# A helical minibinder against a blue copper protein

The starting design was a 67-residue minibinder that laid two helices against loops of its target, a blue (type 1) copper domain-containing protein from Hyphomicrobiales.

Target sequence: MRPYVLAACLTVMPLTAAYADAVEVVATPASASGEITEIAIKDMAYGPANVKVKRGTIVRWKNDDEVAHNVQLRGGPAKGWDKAQGPMLNKDESYALKFNEAGSYKYICTPHSIAMKGEVIVE

Starting binder sequence: SKEAKKLFEEFKKAADDMDPASLESEFPAIARKLKKLLENGNLSPEEYAKYIYDFKMMLEKKKKKSQ

The two are predicted to dock like this:
């Protein structure tokens, strides 16, 4: 007869997500909720190109151009972030980032880096 | 126009570090920005035509040198 030791499977409560990254990609941009700031991508430009938002704000870009565009973060707390370059957005597609850390986040459109620039200032 | 001159100088600097195809993909956005400067009175029609020509010629020179 072998005694069974029921190791109390310690239900380790993995409350391990105590820190949010400085910036998070929003998985479902079109259905995002909370405080949202909208930026249109139209006529080879971001409108508005410069915004000030509070920490925790979701910024949502929508491409209204026939030409594809993206958002590539180039500075601030996102420096060196491996997701800094967002996907190319076709017409009517959206992309959203949640900004958790205060700072200046300059960005570009990757293929249009000289003429298409913007900035999100998080306070 | 200071804005157009700055744009032209940035393009010249980028030409040293980009391949011709990447530089070519930049041109539509540059042309749009110059057109907006023209439309809002910050660029004369003569300046606009000159910059468009100069950008195109510089792009063509880079494409030929890379071949």
């Amino acid at each position: 007869m072998r005694p069974y030791v029921l190791a109390a499977c310690l239900t380790v409560m993995p409350l391990t997500a105590a820190y949010a990254d400085a910036v998070e990609v929003v998985a479902t941009p079109a259905s995002a909720s909370g405080e949202i700031t909208e930026i249109a991508i139209k006529d080879m430009a971001y409108g508005p190109a410069n915004v000030k938002v509070k920490r925790g704000t979701i910024v949502r870009w929508k491409n209204d151009d026939e030409v594809a565009h993206n958002v590539q973060l180039r500075g601030g707390p996102a420096k060196g972030w491996d997701k800094a370059q967002g996907p190319m957005l076709n017409k009517d597609e959206s992309y959203a980032l949640k900004f958790n850390e205060a700072g200046s986040y300059k960005y570009i459109c990757t293929p249009h880096s000289i003429a298409m620039k913007g900035e999100v200032i998080v306070e | 126009s200071k804005e157009a001159k700055k744009l032209f100088e940035e393009f010249k600097k980028a030409a040293d570090d980009m391949d011709p195809a990447s530089l070519e993909s930049e041109f539509p956005a540059i042309a749009r920005k110059l057109k907006k400067l023209l439309e809002n009175g910050n660029l004369s029609p003569e300046e606009y035509a000159k910059y468009i020509y100069d950008f195109k010629m510089m792009l063509e020179k880079k494409k030929k040198k890379s071949q």

Binder residues E10, F11 and A14 of helix 1 and E26 and I30 of helix 2 surrounded the target's I114. Further along helix 2, A29 and R32 reached the target's M44. All structures and binding effects described here were computed, and none was measured.

## The two target loops

The first mutant carried R32→A, removing a binder arginine that lay against the target's D43 and M44 and formed a salt bridge with D43. The replacement was predicted to be tolerated, with little change, and was not kept. Alanine still touched M44, which suggests that this salt bridge contributed little.

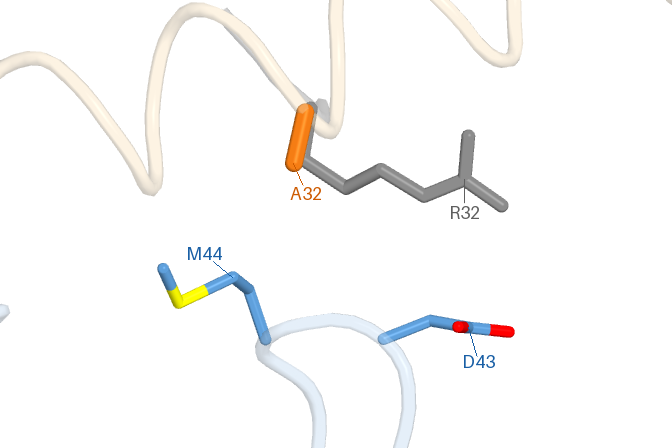
R32→A near the target's D43 and M44, with the old side chain gray, the new one orange and target residues blue. Dashes in these pictures mark polar contacts in a single prediction; the discussion ignores those that don't recur across predictions.

E26→R replaced a binder glutamate that contacted the target's H112, S113 and I114, hydrogen-bonding to the backbone of the last two and to the S113 side chain. The modelled interface deteriorated, and the binder could not be placed reliably. Arginine is longer and donates hydrogen bonds, so it probably could not stand in for an acceptor.

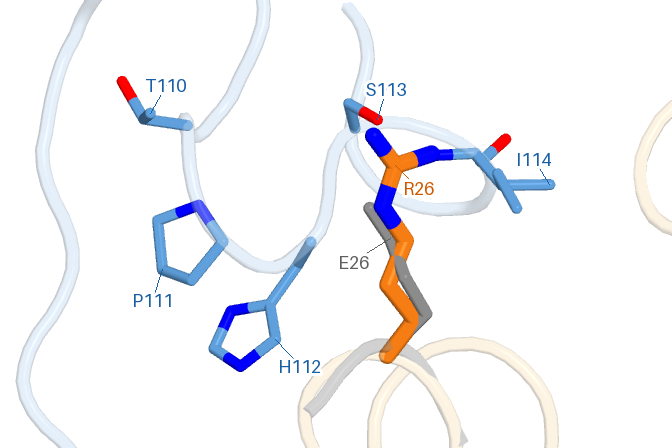
E26→R overlaid on the earlier pose, beside target residues T110 to I114.

In helix 1, L7→M changed a leucine that only grazed the target's I114. This was predicted to be advantageous, and the mutant became the best design so far. Methionine rested against both I114 and A115, its longer, flexible side chain apparently reaching nonpolar surface that leucine had missed.

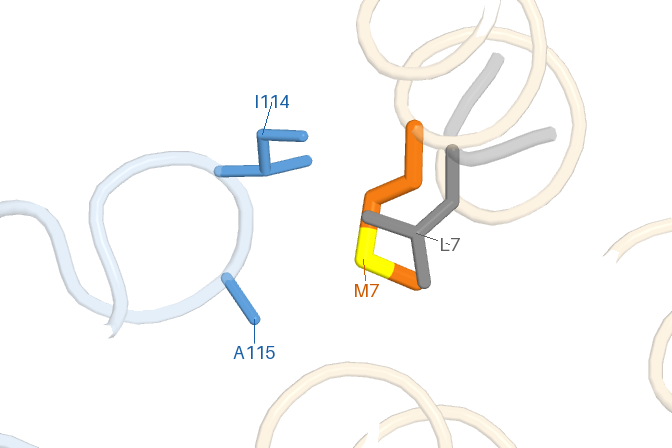
L7→M beside the target's I114 and A115.

## Around the target's I114

The next mutant combined E26→D, at the binder's hydrogen bonds to S113 and I114, with R32→Y, at its salt bridge to D43. The modelled interface deteriorated sharply, leaving no dependable pose. Aspartate may be too short to reach the loop, although the tyrosine could share the blame.

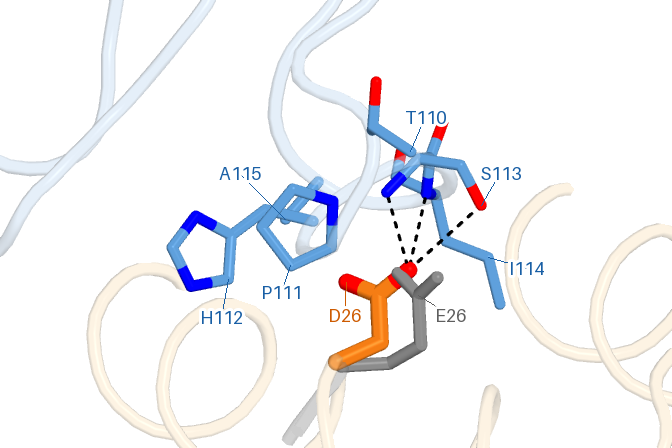
E26→D beside target residues T110 to A115.

E10→A and I30→F together altered two binder residues touching I114, of which E10 also formed a salt bridge with the target's K117. The pair was predicted to be severely damaging, and the binder's position became uncertain. The lost charge pair, crowding by the aromatic ring, or both could have been responsible.

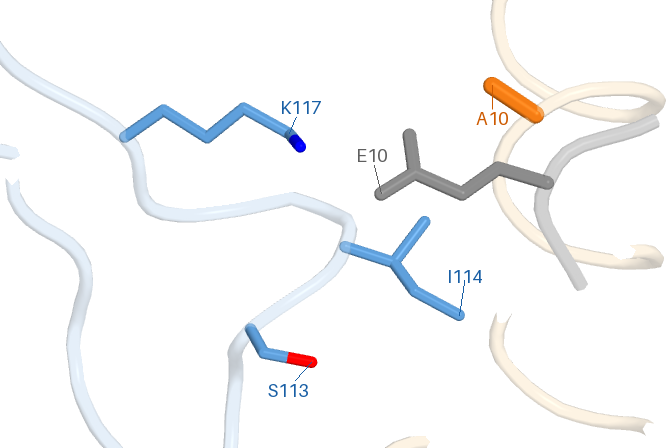
E10→A overlaid on the earlier pose, with the target's S113, I114 and K117.

E26→Q exchanged the carboxylate that bonded to S113 and I114 for an amide of similar size. A large deterioration followed in the model, with no trustworthy placement. In this design, the loop's hydrogen bonds may have needed a charged acceptor to hold the binder in place.

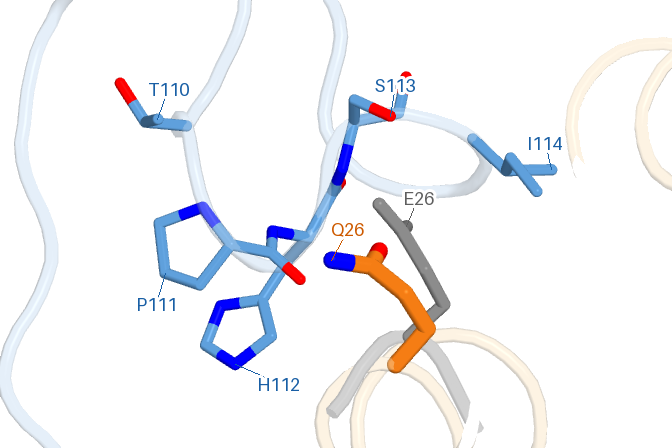
E26→Q overlaid on the earlier pose, next to target residues T110 to I114.

I30→V trimmed one carbon from a helix 2 side chain lying against the target's I114. The predicted damage was severe, and no convincing complex emerged. Valine presumably left a gap in the nonpolar enclosure around I114.

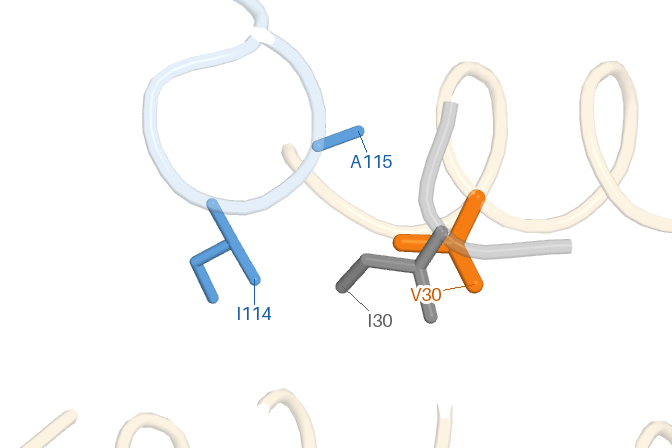
I30→V near the target's I114 and A115.

Another mutant paired E26→D with R32→Q, changing the binder's contacts with S113 and I114 and with D43 and M44. The modelled interface deteriorated greatly and lost its defined pose. Since R32 had been dispensable earlier, the shortened glutamate is the likelier cause, though aspartate was never tested alone.

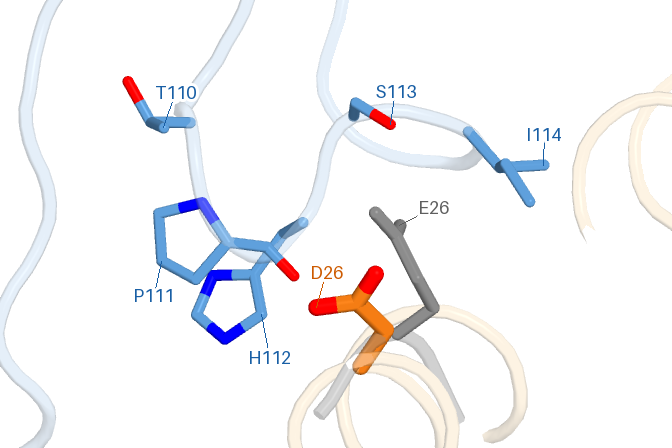
E26→D overlaid on the earlier pose, facing target residues T110 to I114.

A14→T enlarged a helix 1 alanine that, in the best design so far, only brushed I114. It was predicted to be highly damaging, and the binder's placement was unresolved. So light a contact does not explain the result, though threonine's branched side chain may fit poorly here and is less favorable in a helix.

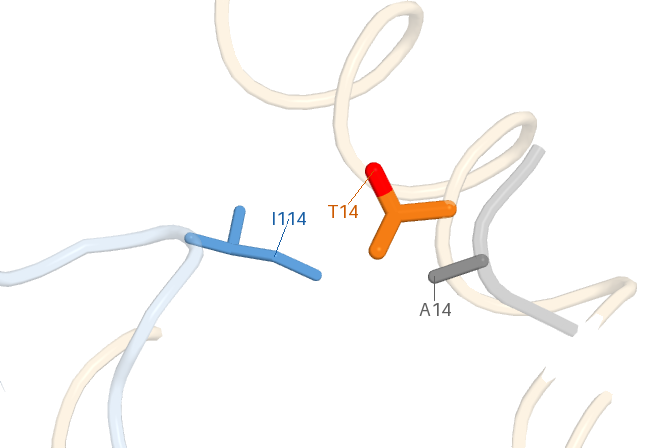
A14→T overlaid on the earlier pose, near the target's I114.

## Along helix 2

K36→R replaced a binder lysine that made only marginal contact with the target's D43. The modelled interface improved greatly, making this the best design so far. Arginine formed a salt bridge with D43 and a hydrogen bond to its backbone. Its broad guanidinium group, with several donors, probably secured this end of the interface as lysine could not.

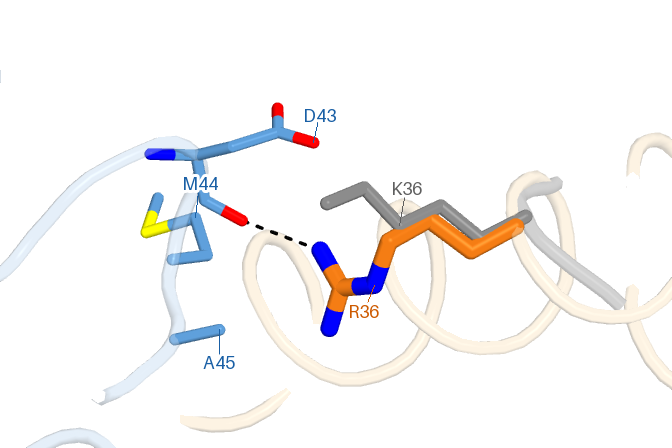
K36→R beside the target's D43, M44 and A45.

E26→Q was then tried with R36 present, again replacing the glutamate bonded to S113 and I114. This time it was predicted to be tolerated, with no clear gain, and E26 was retained. Glutamine preserved those hydrogen bonds and added one to the backbone of the target's P111. With R36 apparently steadying the binder, length and hydrogen bonding may have mattered more at position 26 than charge.

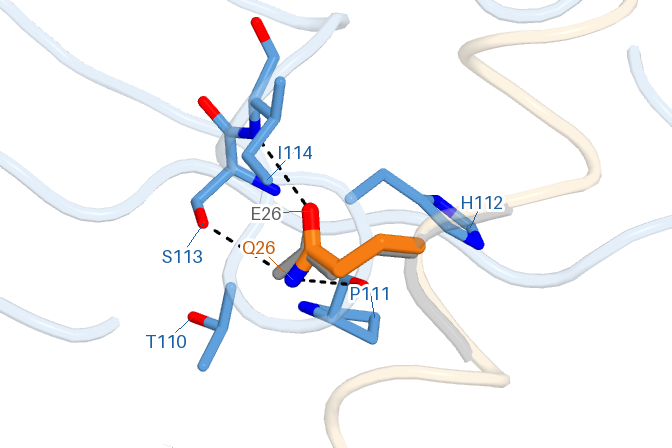
E26→Q alongside target residues T110 to I114.

A29→I and K33→Q came together. The binder's A29 sat against the target's M44, H112 and M116, while K33 touched A115. The modelled interface deteriorated badly, with no reliable arrangement of the two chains. Isoleucine may have overfilled a tight space, but its effect cannot be separated from the glutamine's.

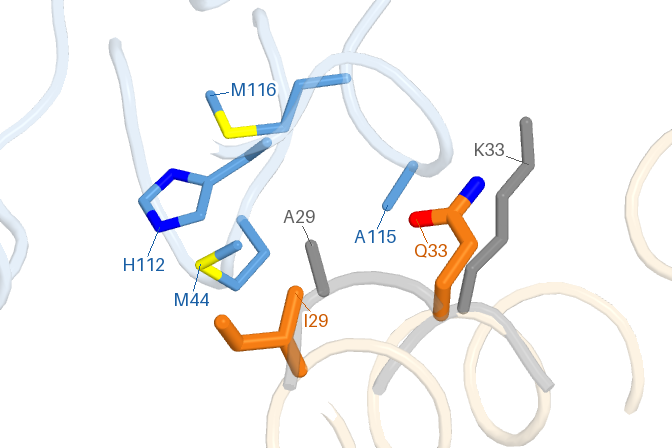
A29→I and K33→Q among the target's M44, H112, A115 and M116.

R36→W put an aromatic ring in place of the arginine that held the target's D43 by both side chain and backbone. The replacement was predicted to be very damaging, and the pose became doubtful. Tryptophan has no positive charge and only one side-chain donor, so it probably could not reproduce that grip.

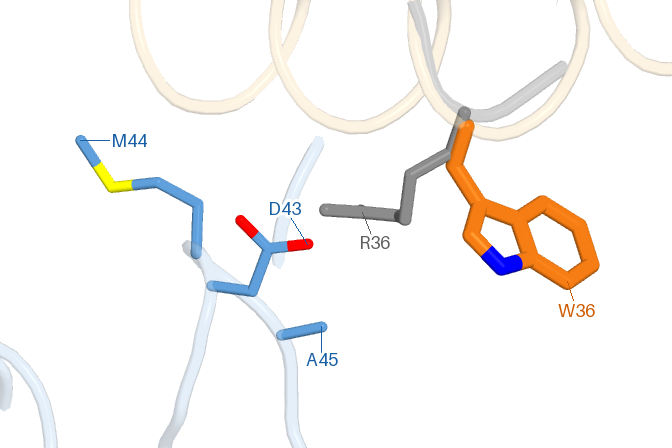
R36→W overlaid on the earlier pose, near the target's D43, M44 and A45.

A29→S with R36→E changed both the alanine facing M44, H112 and M116 and the arginine bonded to D43. The modelled interface suffered heavily, and no pose could be trusted. Glutamate would be expected to repel D43, and serine adds polarity to a largely nonpolar contact, so either could have contributed.

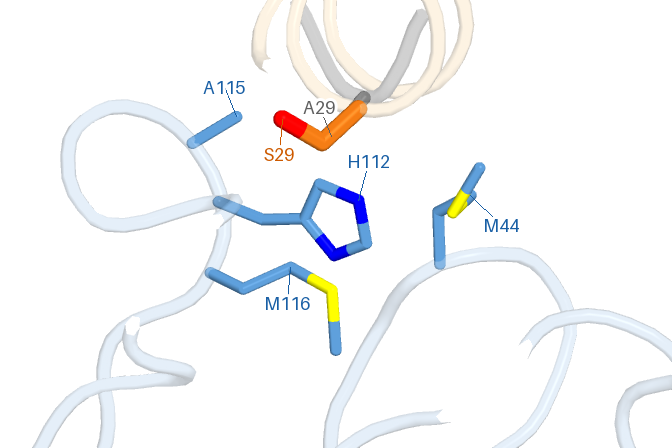
A29→S overlaid on the earlier pose, with the target's M44, H112, A115 and M116.

## Helix 1 and the M44 contact

M7→S replaced the binder methionine that covered the target's I114 and A115. Severe damage was predicted, and the binder had no well-defined position. Small, polar serine presumably left that surface uncovered, consistent with the earlier preference for methionine over leucine.

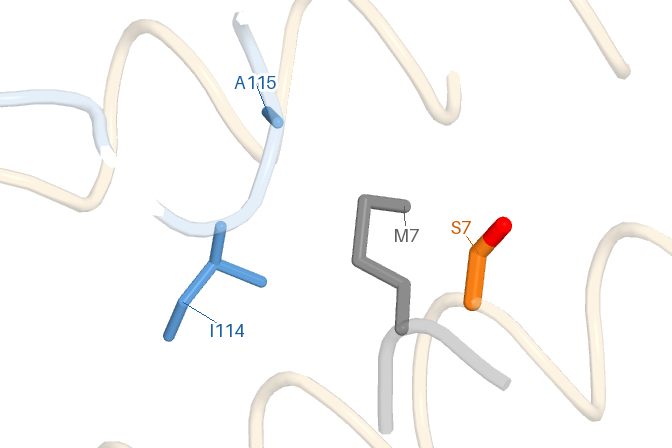
M7→S overlaid on the earlier pose, beside the target's I114 and A115.

K6→R was combined with R32→A. The binder's K6 had no persistent target contact, whereas R32 touched M44 and paired with D43. The modelled interface improved, and the mutant became the best design so far. R6 hydrogen-bonded to the backbone of I114 and lay against K117, despite their like charges. A32 kept the M44 contact, while R36 lost its salt bridge to D43 but retained its backbone hydrogen bond. The new bond from R6 is a plausible source of the gain, but K6→R was not tested alone, and R32→A had been neutral only in a different background.

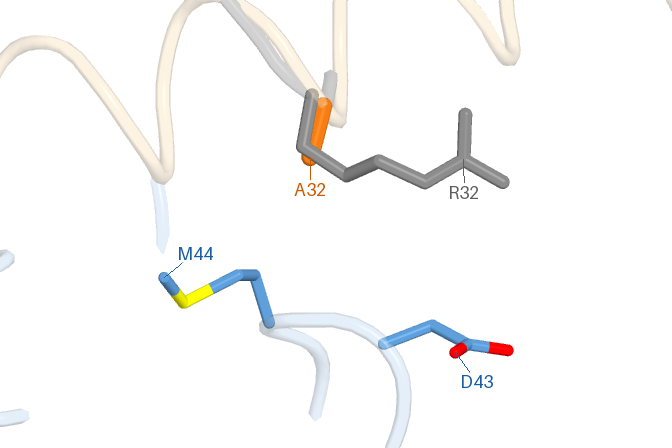
R32→A beside the target's D43 and M44.

A29→M lengthened the binder side chain nestled against the target's M44, H112 and M116. This was predicted to be strongly damaging, and the complex could not be modelled with confidence. Even a flexible nonpolar side chain seems too large here, in keeping with the other mutants that gave up this alanine.

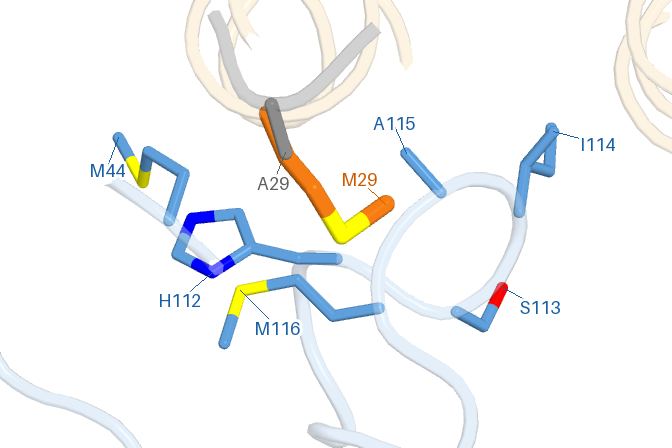
A29→M overlaid on the earlier pose, with the target's M44 and H112 to M116.

## What the target wants

The best design overall carried K6→R, L7→M, R32→A and K36→R. Its interface was modelled with confidence and was predicted to be far better than the starting one.

Final binder sequence: SKEAKRMFEEFKKAADDMDPASLESEFPAIAAKLKRLLENGNLSPEEYAKYIYDFKMMLEKKKKKSQ

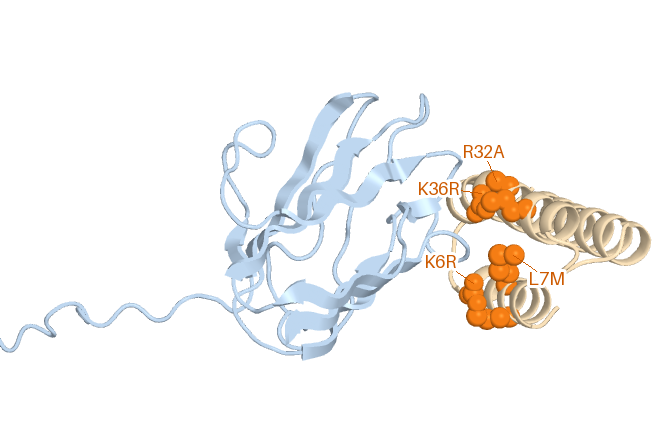
The final complex, with the target pale blue, the binder pale orange and side chains that differ from the start as orange spheres.

The predictions favor a close nonpolar enclosure of the target's I114, formed by the binder's M7, F11 and I30. Position 7 needs a long hydrophobic side chain, and position 30 did best as isoleucine. Alanine is preferred at 14, and at 29, where helix 2 closely approaches the target's M44, H112 and M116.

The favored polar contacts largely address the target's backbone. Binder position 26 needs the reach and hydrogen bonding of glutamate to engage S113 and I114, with glutamine tolerated only once R36 was present. Arginine suits position 36, facing D43, and probably position 6, facing I114. The binder's S25 and K33 added backbone bonds to P111 and A115, and E10 paired with K117, though none of these three was tested alone. Position 32 can be alanine.

The models argue against shrinking binder positions 7 or 30, enlarging 14 or 29, placing arginine or probably aspartate at 26, and placing tryptophan or probably an acidic residue at 36.